# Fitting a minibinder to ribosomal protein bS16

A phenylalanine offers its flat, nonpolar ring amid the many charged side chains of a site on the target, small ribosomal subunit protein bS16 from Planctomycetota.

Target sequence: MVKIRLMRIGKKNRPSFRIGAFDIRSQRDGKCLENLGQYDVLEKNAEKQIVLHKERILHWLRKGAQPTETVALILKKHGVTLKPAAAAAPKAKEAAPAPPAEAPKPA

Starting minibinder, 79 residues: PNSEEYIKKQIKEVKKLLKELKEKVKKSDKNREVVENGIENIELILQEAIERAEEDAEEAIEMLEDLKVLIKRLFKRLQ

Computed backbone of the complex, before any changes:
Amino acid sequence: MVKIRLMRIGKKNRPSFRIGAFDIRSQRDGKCLENLGQYDVLEKNAEKQIVLHKERILHWLRKGAQPTETVALILKKHGVTLKPAAAAAPKAKEAAPAPPAEAPKPA
Amino acid sequence: PNSEEYIKKQIKEVKKLLKELKEKVKKSDKNREVVENGIENIELILQEAIERAEEDAEEAIEMLEDLKVLIKRLFKRLQ
């Protein structure tokens, strides 16, 4: 089983974290299977304090990797979620798409 | 010393420091957005540390010490 969690990196006076995929059976050194992002609280650009490798994260999620509760919140906040395709079971062929339900903008 | 009791004390200290940082950032125009985002990220890491305490108390303690270092660094950015 693969888990997506934070790991400590960096130095005593400059702490930093990584989001990574981990095999829960590997107890040796907590070997990181893949680096999925960076978590640097001290980054001066707020947008770069957390960097997510979104396509790689989705890849692991599709394979059944389980994020921690904290990682799941981070992913939701940044729009990284598994959206099932709008599967219209049982379709012989693509039905005509329903028009989008957009609220008309009053003038 | 009881590691569970020590961890609870460290969590309380981190939460106290975060409250103080939140109050200071509201009074500062310097680096407000960066520090506010840092606070939110620290709160998330705190949650991860609490979860890790169930499995590895020593790692949780190290994460909590990291958070105190980070909070002190964010205080300096408001000065």

Every structure here, and every verdict on whether binding rises, falls or holds, is computed rather than measured. Each round alters the working design, the best binder so far. Target residues are always labelled as such; all others belong to the binder.

## Polar contacts and their neighbours on helices 2 and 3

Problem 1. Glu40 forms a salt bridge with target Lys77, Ile45 rests on target Phe17 and Tyr39, Glu48 hydrogen-bonds to target Leu6, Thr68 and Thr70, and Arg73 bonds to target Asn13. Does Glu40Gln/Ile45Met/Glu48Leu/Arg73Val improve predicted binding?

Solution. No, it makes predicted binding worse. Gln40 and Val73 lose contact, Met45 shifts to target Pro15 and Val41, and Leu48 packs without hydrogen bonds. Lost polar pairings are a plausible cause, though no substitution is isolated.

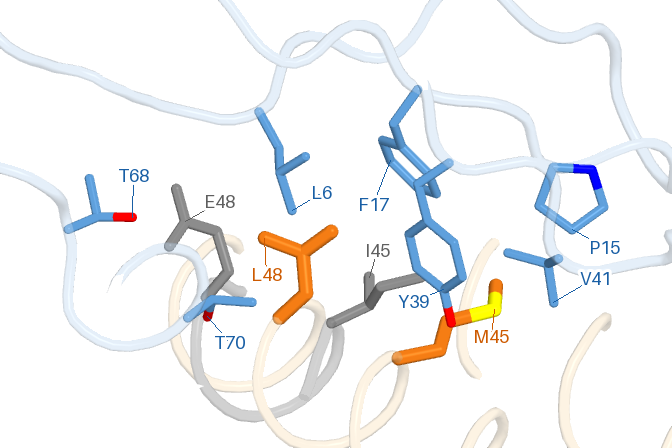
Glu48Leu and Ile45Met (old side chains gray, new orange) near target Leu6, Phe17, Tyr39 and Thr70 (blue). Each close-up shows one of several predicted models, with close polar atoms joined by dashes; a bond that most other predictions lack is treated as absent in the text.

Problem 2. Glu62, on helix 3, lies against target Arg8 and pairs with its charge. Is modelled binding impaired by Glu62Met?

Solution. No, it is predicted to be preserved, and the working design stays unchanged. Methionine still touches target Arg8, suggesting that this salt bridge is dispensable.

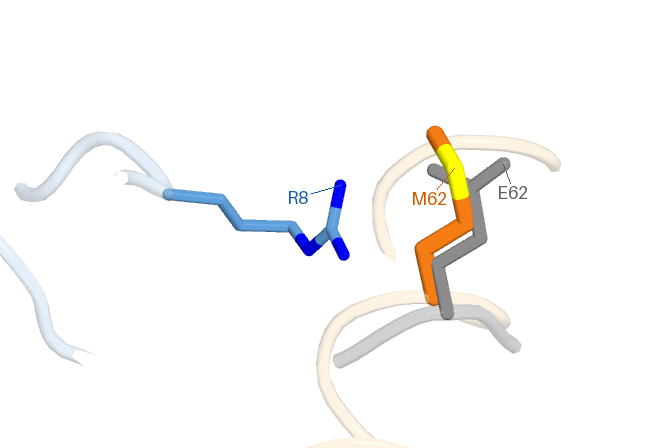
Glu62Met beside target Arg8.

Problem 3. Gln47, on helix 2, only grazes target Thr70 and Leu73. Does Gln47Met reduce predicted binding?

Solution. No, predicted binding increases, and Met47 is carried forward. It settles against target Leu73, which probably suits a nonpolar chain better than an amide. Arg52 also gains a hydrogen bond to the backbone of target Leu6.

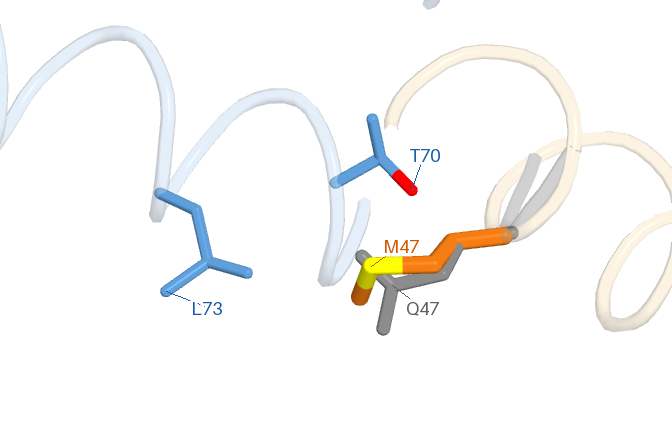
Gln47Met with target Thr70 and Leu73.

Problem 4. Glu48, on helix 2, hydrogen-bonds to target Thr68 and the backbone of target Leu6. Would Glu48Leu alone be expected to bind any differently from the working design?

Solution. Yes, far more weakly in the prediction. Leucine touches target Leu6, Phe17 and Thr70, but its side chain cannot accept hydrogen bonds. Packing appears to be a poor substitute for them.

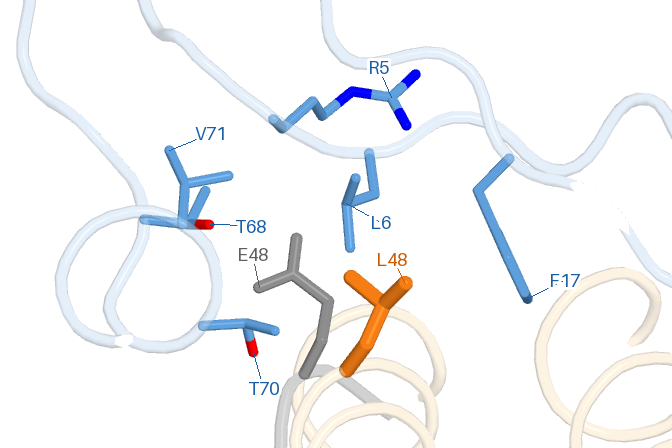
Glu48Leu among target Leu6, Phe17, Thr68 and Thr70.

Problem 5. Arg77, near the end of helix 3, touches target Leu42 and bonds to its backbone. Does Arg77Tyr improve computed binding?

Solution. No, computed binding worsens. Tyrosine keeps both interactions and adds target Lys44, so local contacts do not explain the result. Farther off, Val34 and Asn37 lose hydrogen bonds to target Gln49 and Ala46, which may contribute.

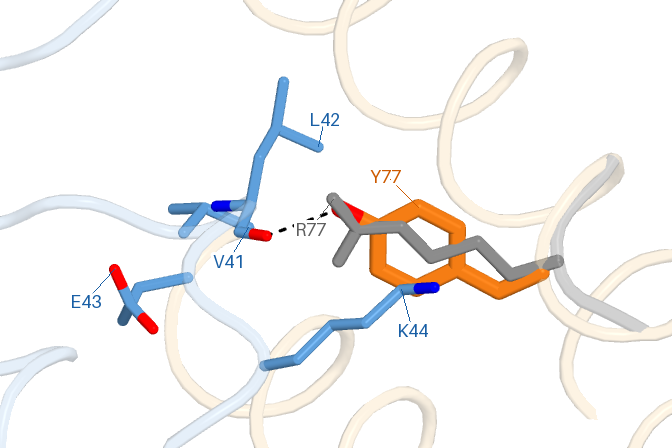
Arg77Tyr near target Leu42 and Lys44.

Problem 6. Arg52, on helix 2, lies against the like-charged target Arg5 and bonds to the backbone of target Leu6. Is predicted binding impaired by Arg52Lys?

Solution. Yes, it is predicted to suffer. Lysine keeps the charge near target Arg5 but loses the packing and hydrogen bond. Arginine's longer reach and broad tip probably offset the repulsion.

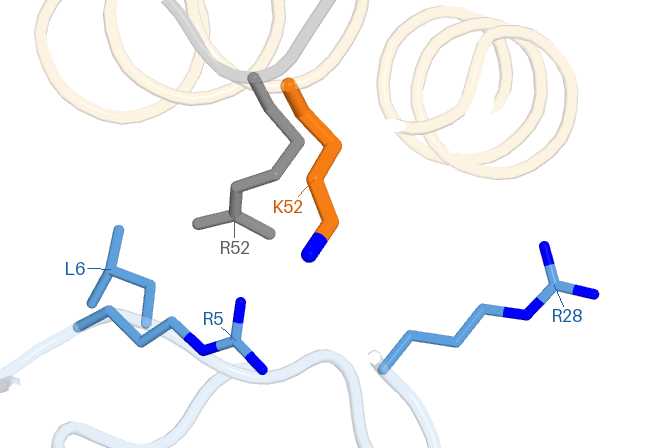
Arg52Lys with target Arg5, Leu6 and Arg28.

## The binding face of helix 2

Problem 7. Asn41 touches target Tyr39 and Ile50, with hydrogen bonds to target Tyr39 and Gln49. Does Asn41Met reduce modelled binding?

Solution. No, modelled binding rises, and Met41 joins the working design. It spreads across target Tyr39, Asp40, Val41, Gln49 and Ile50. Broader packing on this partly nonpolar patch seems to outweigh the lost hydrogen bonds.

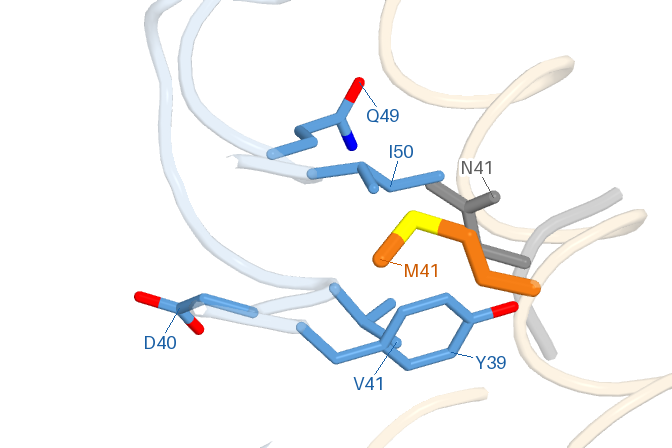
Asn41Met among target Tyr39, Asp40, Val41, Gln49 and Ile50.

Problem 8. With Met41 in place, Glu48 still bonds to target Leu6, Thr68 and Thr70. Would Glu48Leu now be expected to bind any differently from the working design?

Solution. Yes, more weakly in the prediction. Leucine merely brushes target Thr70, and Leu44 loses its hold on that residue too. Again, the glutamate's hydrogen bonds appear to secure this region.

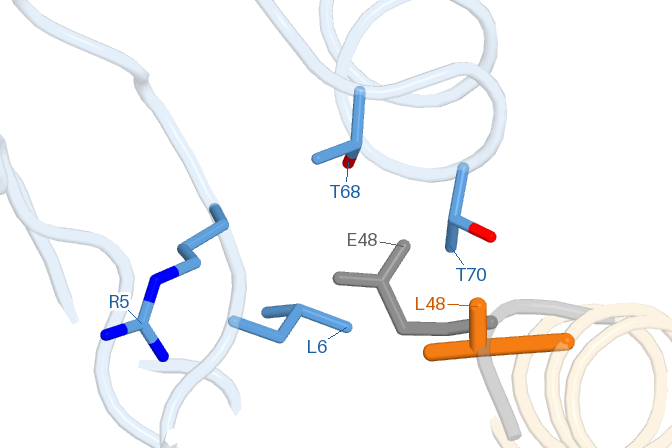
Glu48Leu near target Leu6, Thr68 and Thr70.

Problem 9. Arg52 still contacts target Arg5 and the backbone of target Leu6. Does Arg52Lys improve predicted binding alongside Met41?

Solution. No, it makes predicted binding worse. Only the like-charge encounter with target Arg5 remains, suggesting that conserving charge does not conserve arginine's role.

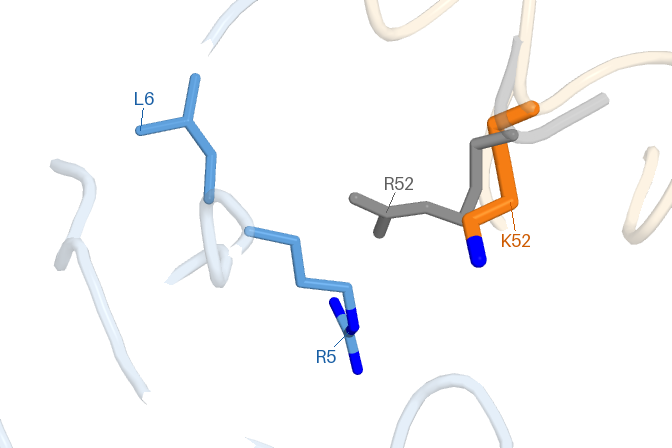
Arg52Lys beside target Arg5 and Leu6.

## The rim of the interface

Problem 10. Val34 touches target Ala46, Leu74 meets target Val41, and Arg73 and Arg77 bond to the backbone of target Asn13 and Leu42, respectively. Is computed binding impaired by Val34Ala/Arg73Gly/Leu74Asn/Arg77Met?

Solution. Yes, computed binding falls sharply. Ala34 and Met77 reach target Lys44, but Gly73 and Asn74 scarcely meet the target, and Glu48 loses its bond to target Leu6. Uncovering the nonpolar target Val41 and Leu42 may contribute, though the substitutions cannot be separated.

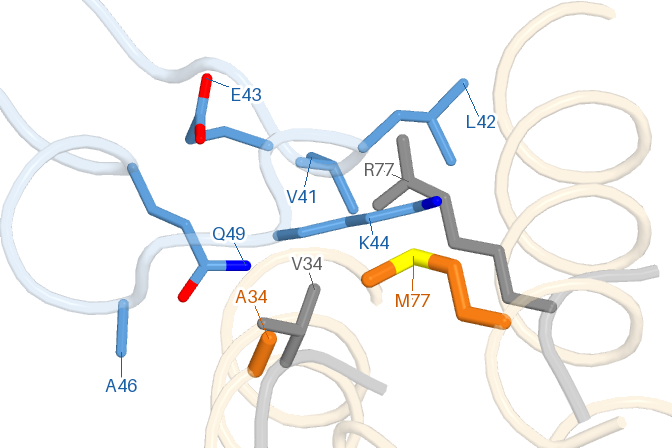
Val34Ala and Arg77Met near target Leu42, Lys44, Ala46 and Gln49.

Problem 11. Val34 contacts target Ala46, Ile45 rests on target Phe17 and Tyr39, Glu62 pairs with target Arg8, and Glu58 has no lasting partner. Does Val34Ala/Ile45Val/Glu58Lys/Glu62Gln reduce predicted binding?

Solution. Yes, predicted binding drops. Val45 keeps both aromatic partners and Lys58 stays free, but Ala34 leaves target Ala46 and Gln62 leaves target Arg8. Thinner packing overall may be responsible, along with the loss of Arg52's hydrogen bond.

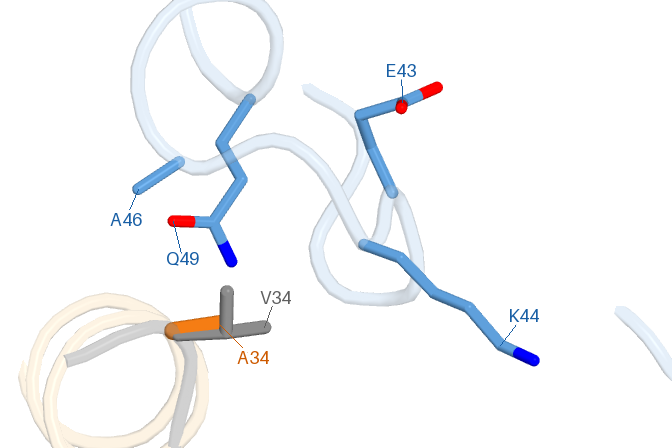
Val34Ala with target Lys44, Ala46 and Gln49.

Problem 12. Glu36, on helix 2, makes no sustained contact with the target. Would Glu36Leu be expected to change binding?

Solution. No, the prediction is essentially the same, and Glu36 stays. Leucine finds no partner either, presumably because this position lies outside the interface.

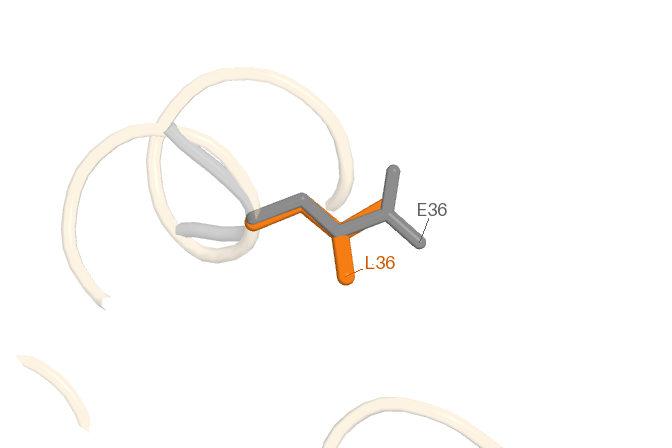
Glu36Leu, with no target residue near enough to draw.

Problem 13. Glu33 touches target Ala46, Met41 covers the patch around target Tyr39, Glu51 sits near the like-charged target Glu69, and Glu62 pairs with target Arg8. Does Glu33Asp/Met41Arg/Glu51Asp/Glu62His improve modelled binding?

Solution. No, modelled binding worsens. Arg41 adds hydrogen bonds to target Asp40, Val41 and Gln49, and His62 bonds to target Arg8. However, neither aspartate holds a contact, and Val34 and Asn37 lose their bonds to target Gln49. Together, the losses seem to exceed the gains.

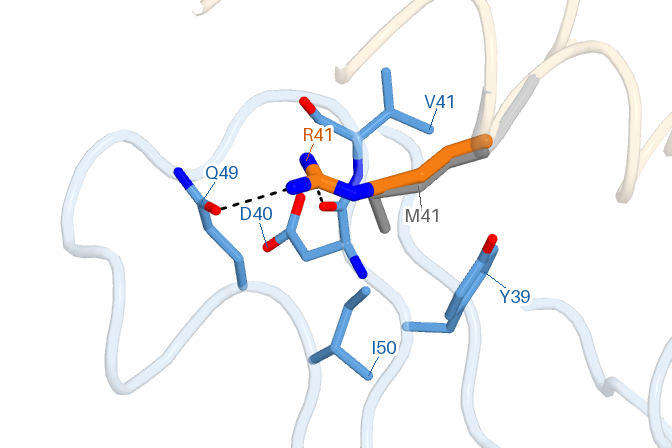
Met41Arg among target Tyr39, Asp40, Val41, Gln49 and Ile50.

Problem 14. Glu62 retains its salt bridge to target Arg8 in the working design, which now has Met41 and Met47. Is predicted binding impaired by Glu62Met here?

Solution. No, it is predicted to hold, and the working design is unchanged. Methionine lies along target Arg8, while Glu59 switches its salt bridge from target Arg5 to target Arg8, perhaps compensating.

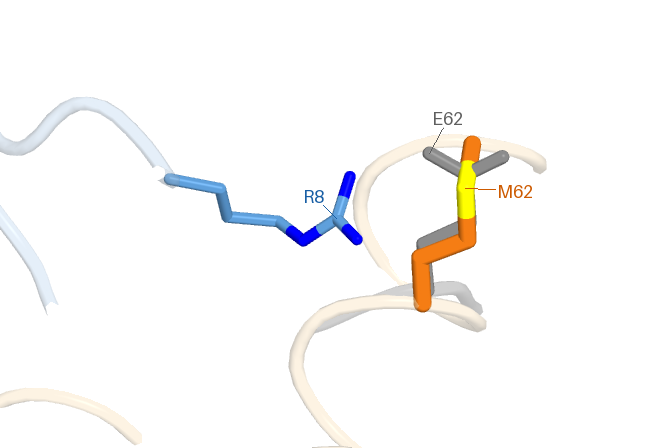
Glu62Met next to target Arg8.

Problem 15. Asn37, on helix 2, hydrogen-bonds to target Gln49. Does Asn37Gln reduce computed binding?

Solution. No, computed binding holds, and Asn37 stays. The longer amide keeps that bond and also reaches target Ile50 and the backbone of target Ala46. Meanwhile Glu40 loses its salt bridge to target Lys77, possibly cancelling the gain.

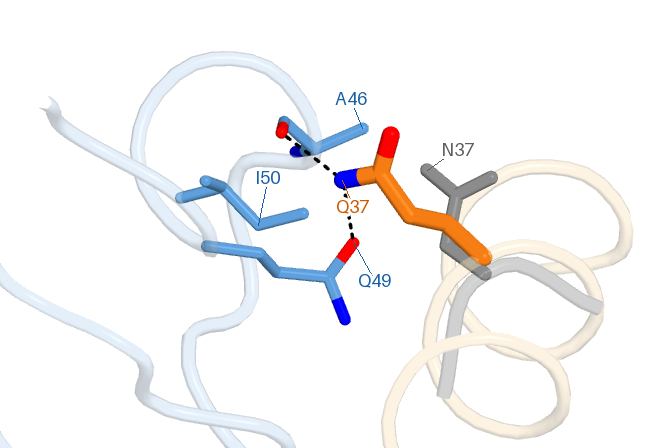
Asn37Gln with target Ala46, Gln49 and Ile50.

Problem 16. Arg73, on helix 3, bonds to the backbone of target Asn13 and leans on target Leu42. Would Arg73Thr be expected to bind any differently from the working design?

Solution. No, essentially no differently in the prediction, so Arg73 remains. Threonine loses the bond but still touches target Leu42, as Leu74 now does. Covering that leucine may matter more than the bond.

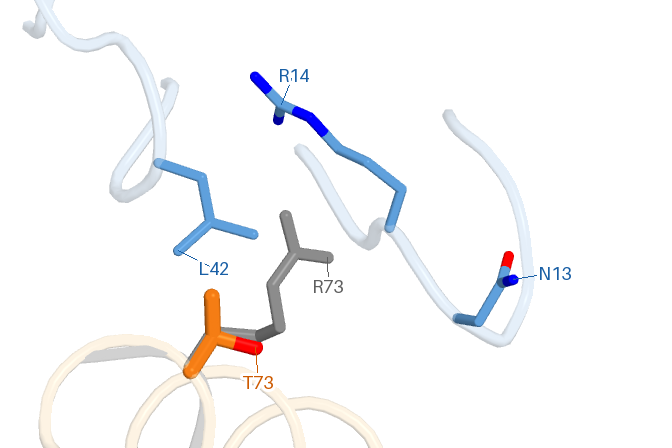
Arg73Thr near target Asn13, Arg14 and Leu42.

## Across both helices and their connecting loop

Problem 17. Val34 touches target Ala46, Glu40 pairs with target Lys77, Leu44 lies on target Thr70 and Leu73, and Arg52 bonds to target Leu6. Does Val34Ala/Glu40Thr/Leu44Phe/Arg52Tyr improve predicted binding?

Solution. No, it makes predicted binding worse. Phe44 meets target Thr70, Ile74 and Lys77, and Tyr52 bonds to target Arg5 instead of target Leu6. Thr40 cannot keep the salt bridge, Ala34 loses its packing, and Met47 leaves target Leu73. Any of these changes could contribute.

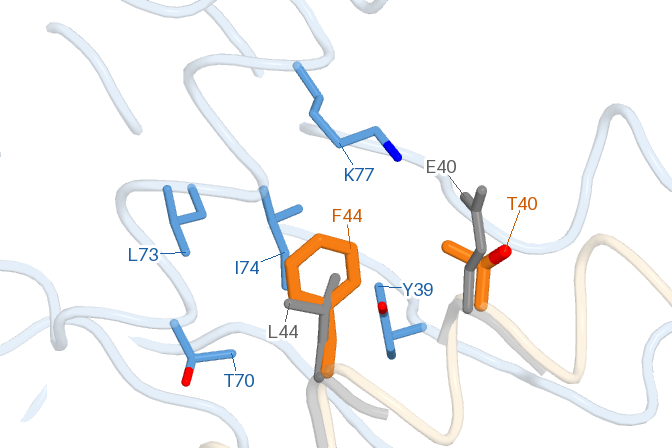
Leu44Phe and Glu40Thr near target Thr70, Leu73, Ile74 and Lys77.

Problem 18. Asn37 bonds to target Gln49, loop residue Asp56 skims target Arg28, Glu59 pairs with target Arg5, and Arg77 holds target Leu42. Is modelled binding impaired by Asn37Asp/Asp56Ile/Glu59Lys/Arg77Leu?

Solution. Yes, modelled binding is severely impaired. None of the new residues keeps a stable contact, and Glu33 and Val34 also detach. Removing acids and adding a lysine near the target's arginines is a plausible, but not isolated, cause.

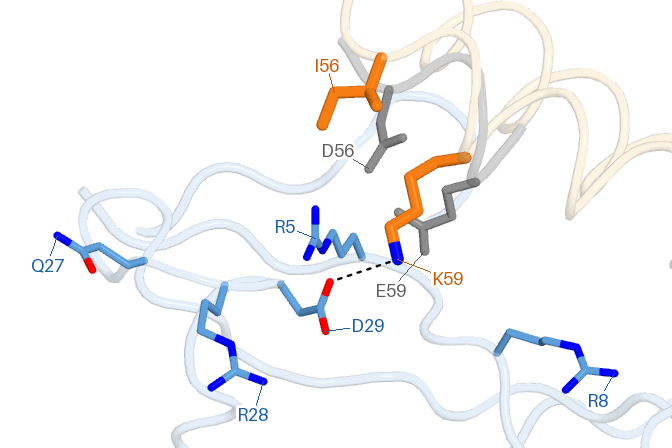
Glu59Lys and Asp56Ile with target Arg5, Arg8 and Arg28.

Problem 19. Leu44 touches target Thr70 and Leu73, Glu62 pairs with target Arg8, Arg77 holds target Leu42, and Phe75 has no regular target partner. Does Leu44Phe/Glu62Met/Phe75Met/Arg77Met reduce predicted binding?

Solution. No, predicted binding increases, and all four substitutions are kept. Phe44 rests on target Thr70 and Ile74, and Met62 on target Arg8. Met75 stays clear, while Met77 only grazes target Leu42 and Lys44. The larger ring at 44 may fit the target helix better, but no round tests it alone, and it also appears in the unfavorable combination of round 17.

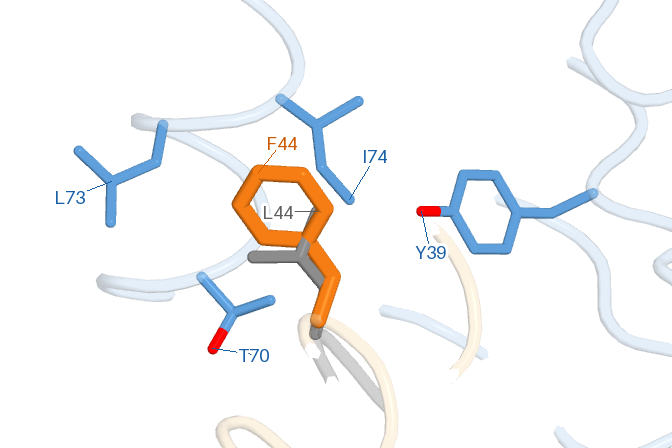
Leu44Phe among target Tyr39, Thr70, Leu73 and Ile74.

## The whole interface

The best design comes from round 19. It carries Asn41Met/Leu44Phe/Gln47Met/Glu62Met/Phe75Met/Arg77Met and is predicted to bind far better than the starting design, with a confidently modelled interface.

Final sequence: PNSEEYIKKQIKEVKKLLKELKEKVKKSDKNREVVENGIEMIEFILMEAIERAEEDAEEAIMMLEDLKVLIKRLMKMLQ

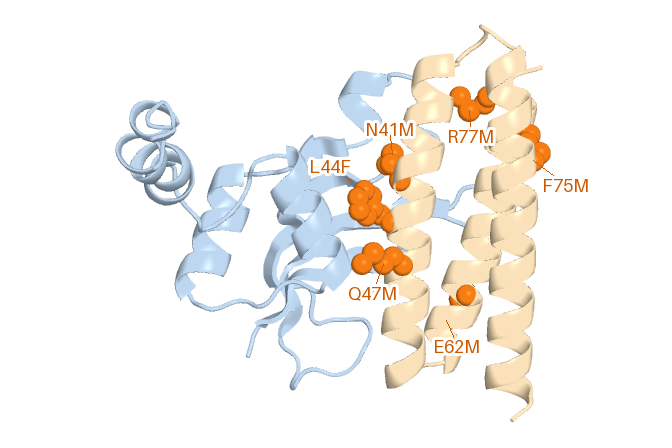
The final complex, with the target pale blue, the binder pale orange and side chains that differ from the start as orange spheres.

The predictions favor a helix 2 that combines precise polar contacts with broad packing. Glutamate at 48 bonds to target Leu6 and Thr68, and arginine at 52 also reaches the backbone of target Leu6. Methionine helps on its own at 41, around target Tyr39, and at 47, against target Leu73. Phenylalanine at 44 is supported only in combination.

The favored design also covers target Phe17 with the nonpolar Ile45 and Met63, covers target Val41 and Leu42 with Leu70 and Leu74, and presents acids at 56, 59 and 66 to the target's arginines. Positions 36, 37, 62 and 73 tolerate the single substitutions tried.

The predictions disfavor leucine at 48, lysine at 52 and tyrosine at 77. Less certainly, since the evidence comes from combined substitutions, they argue against stripping the packing from 73 and 74 together or replacing the acids at 56 and 59 with nonpolar or positive side chains.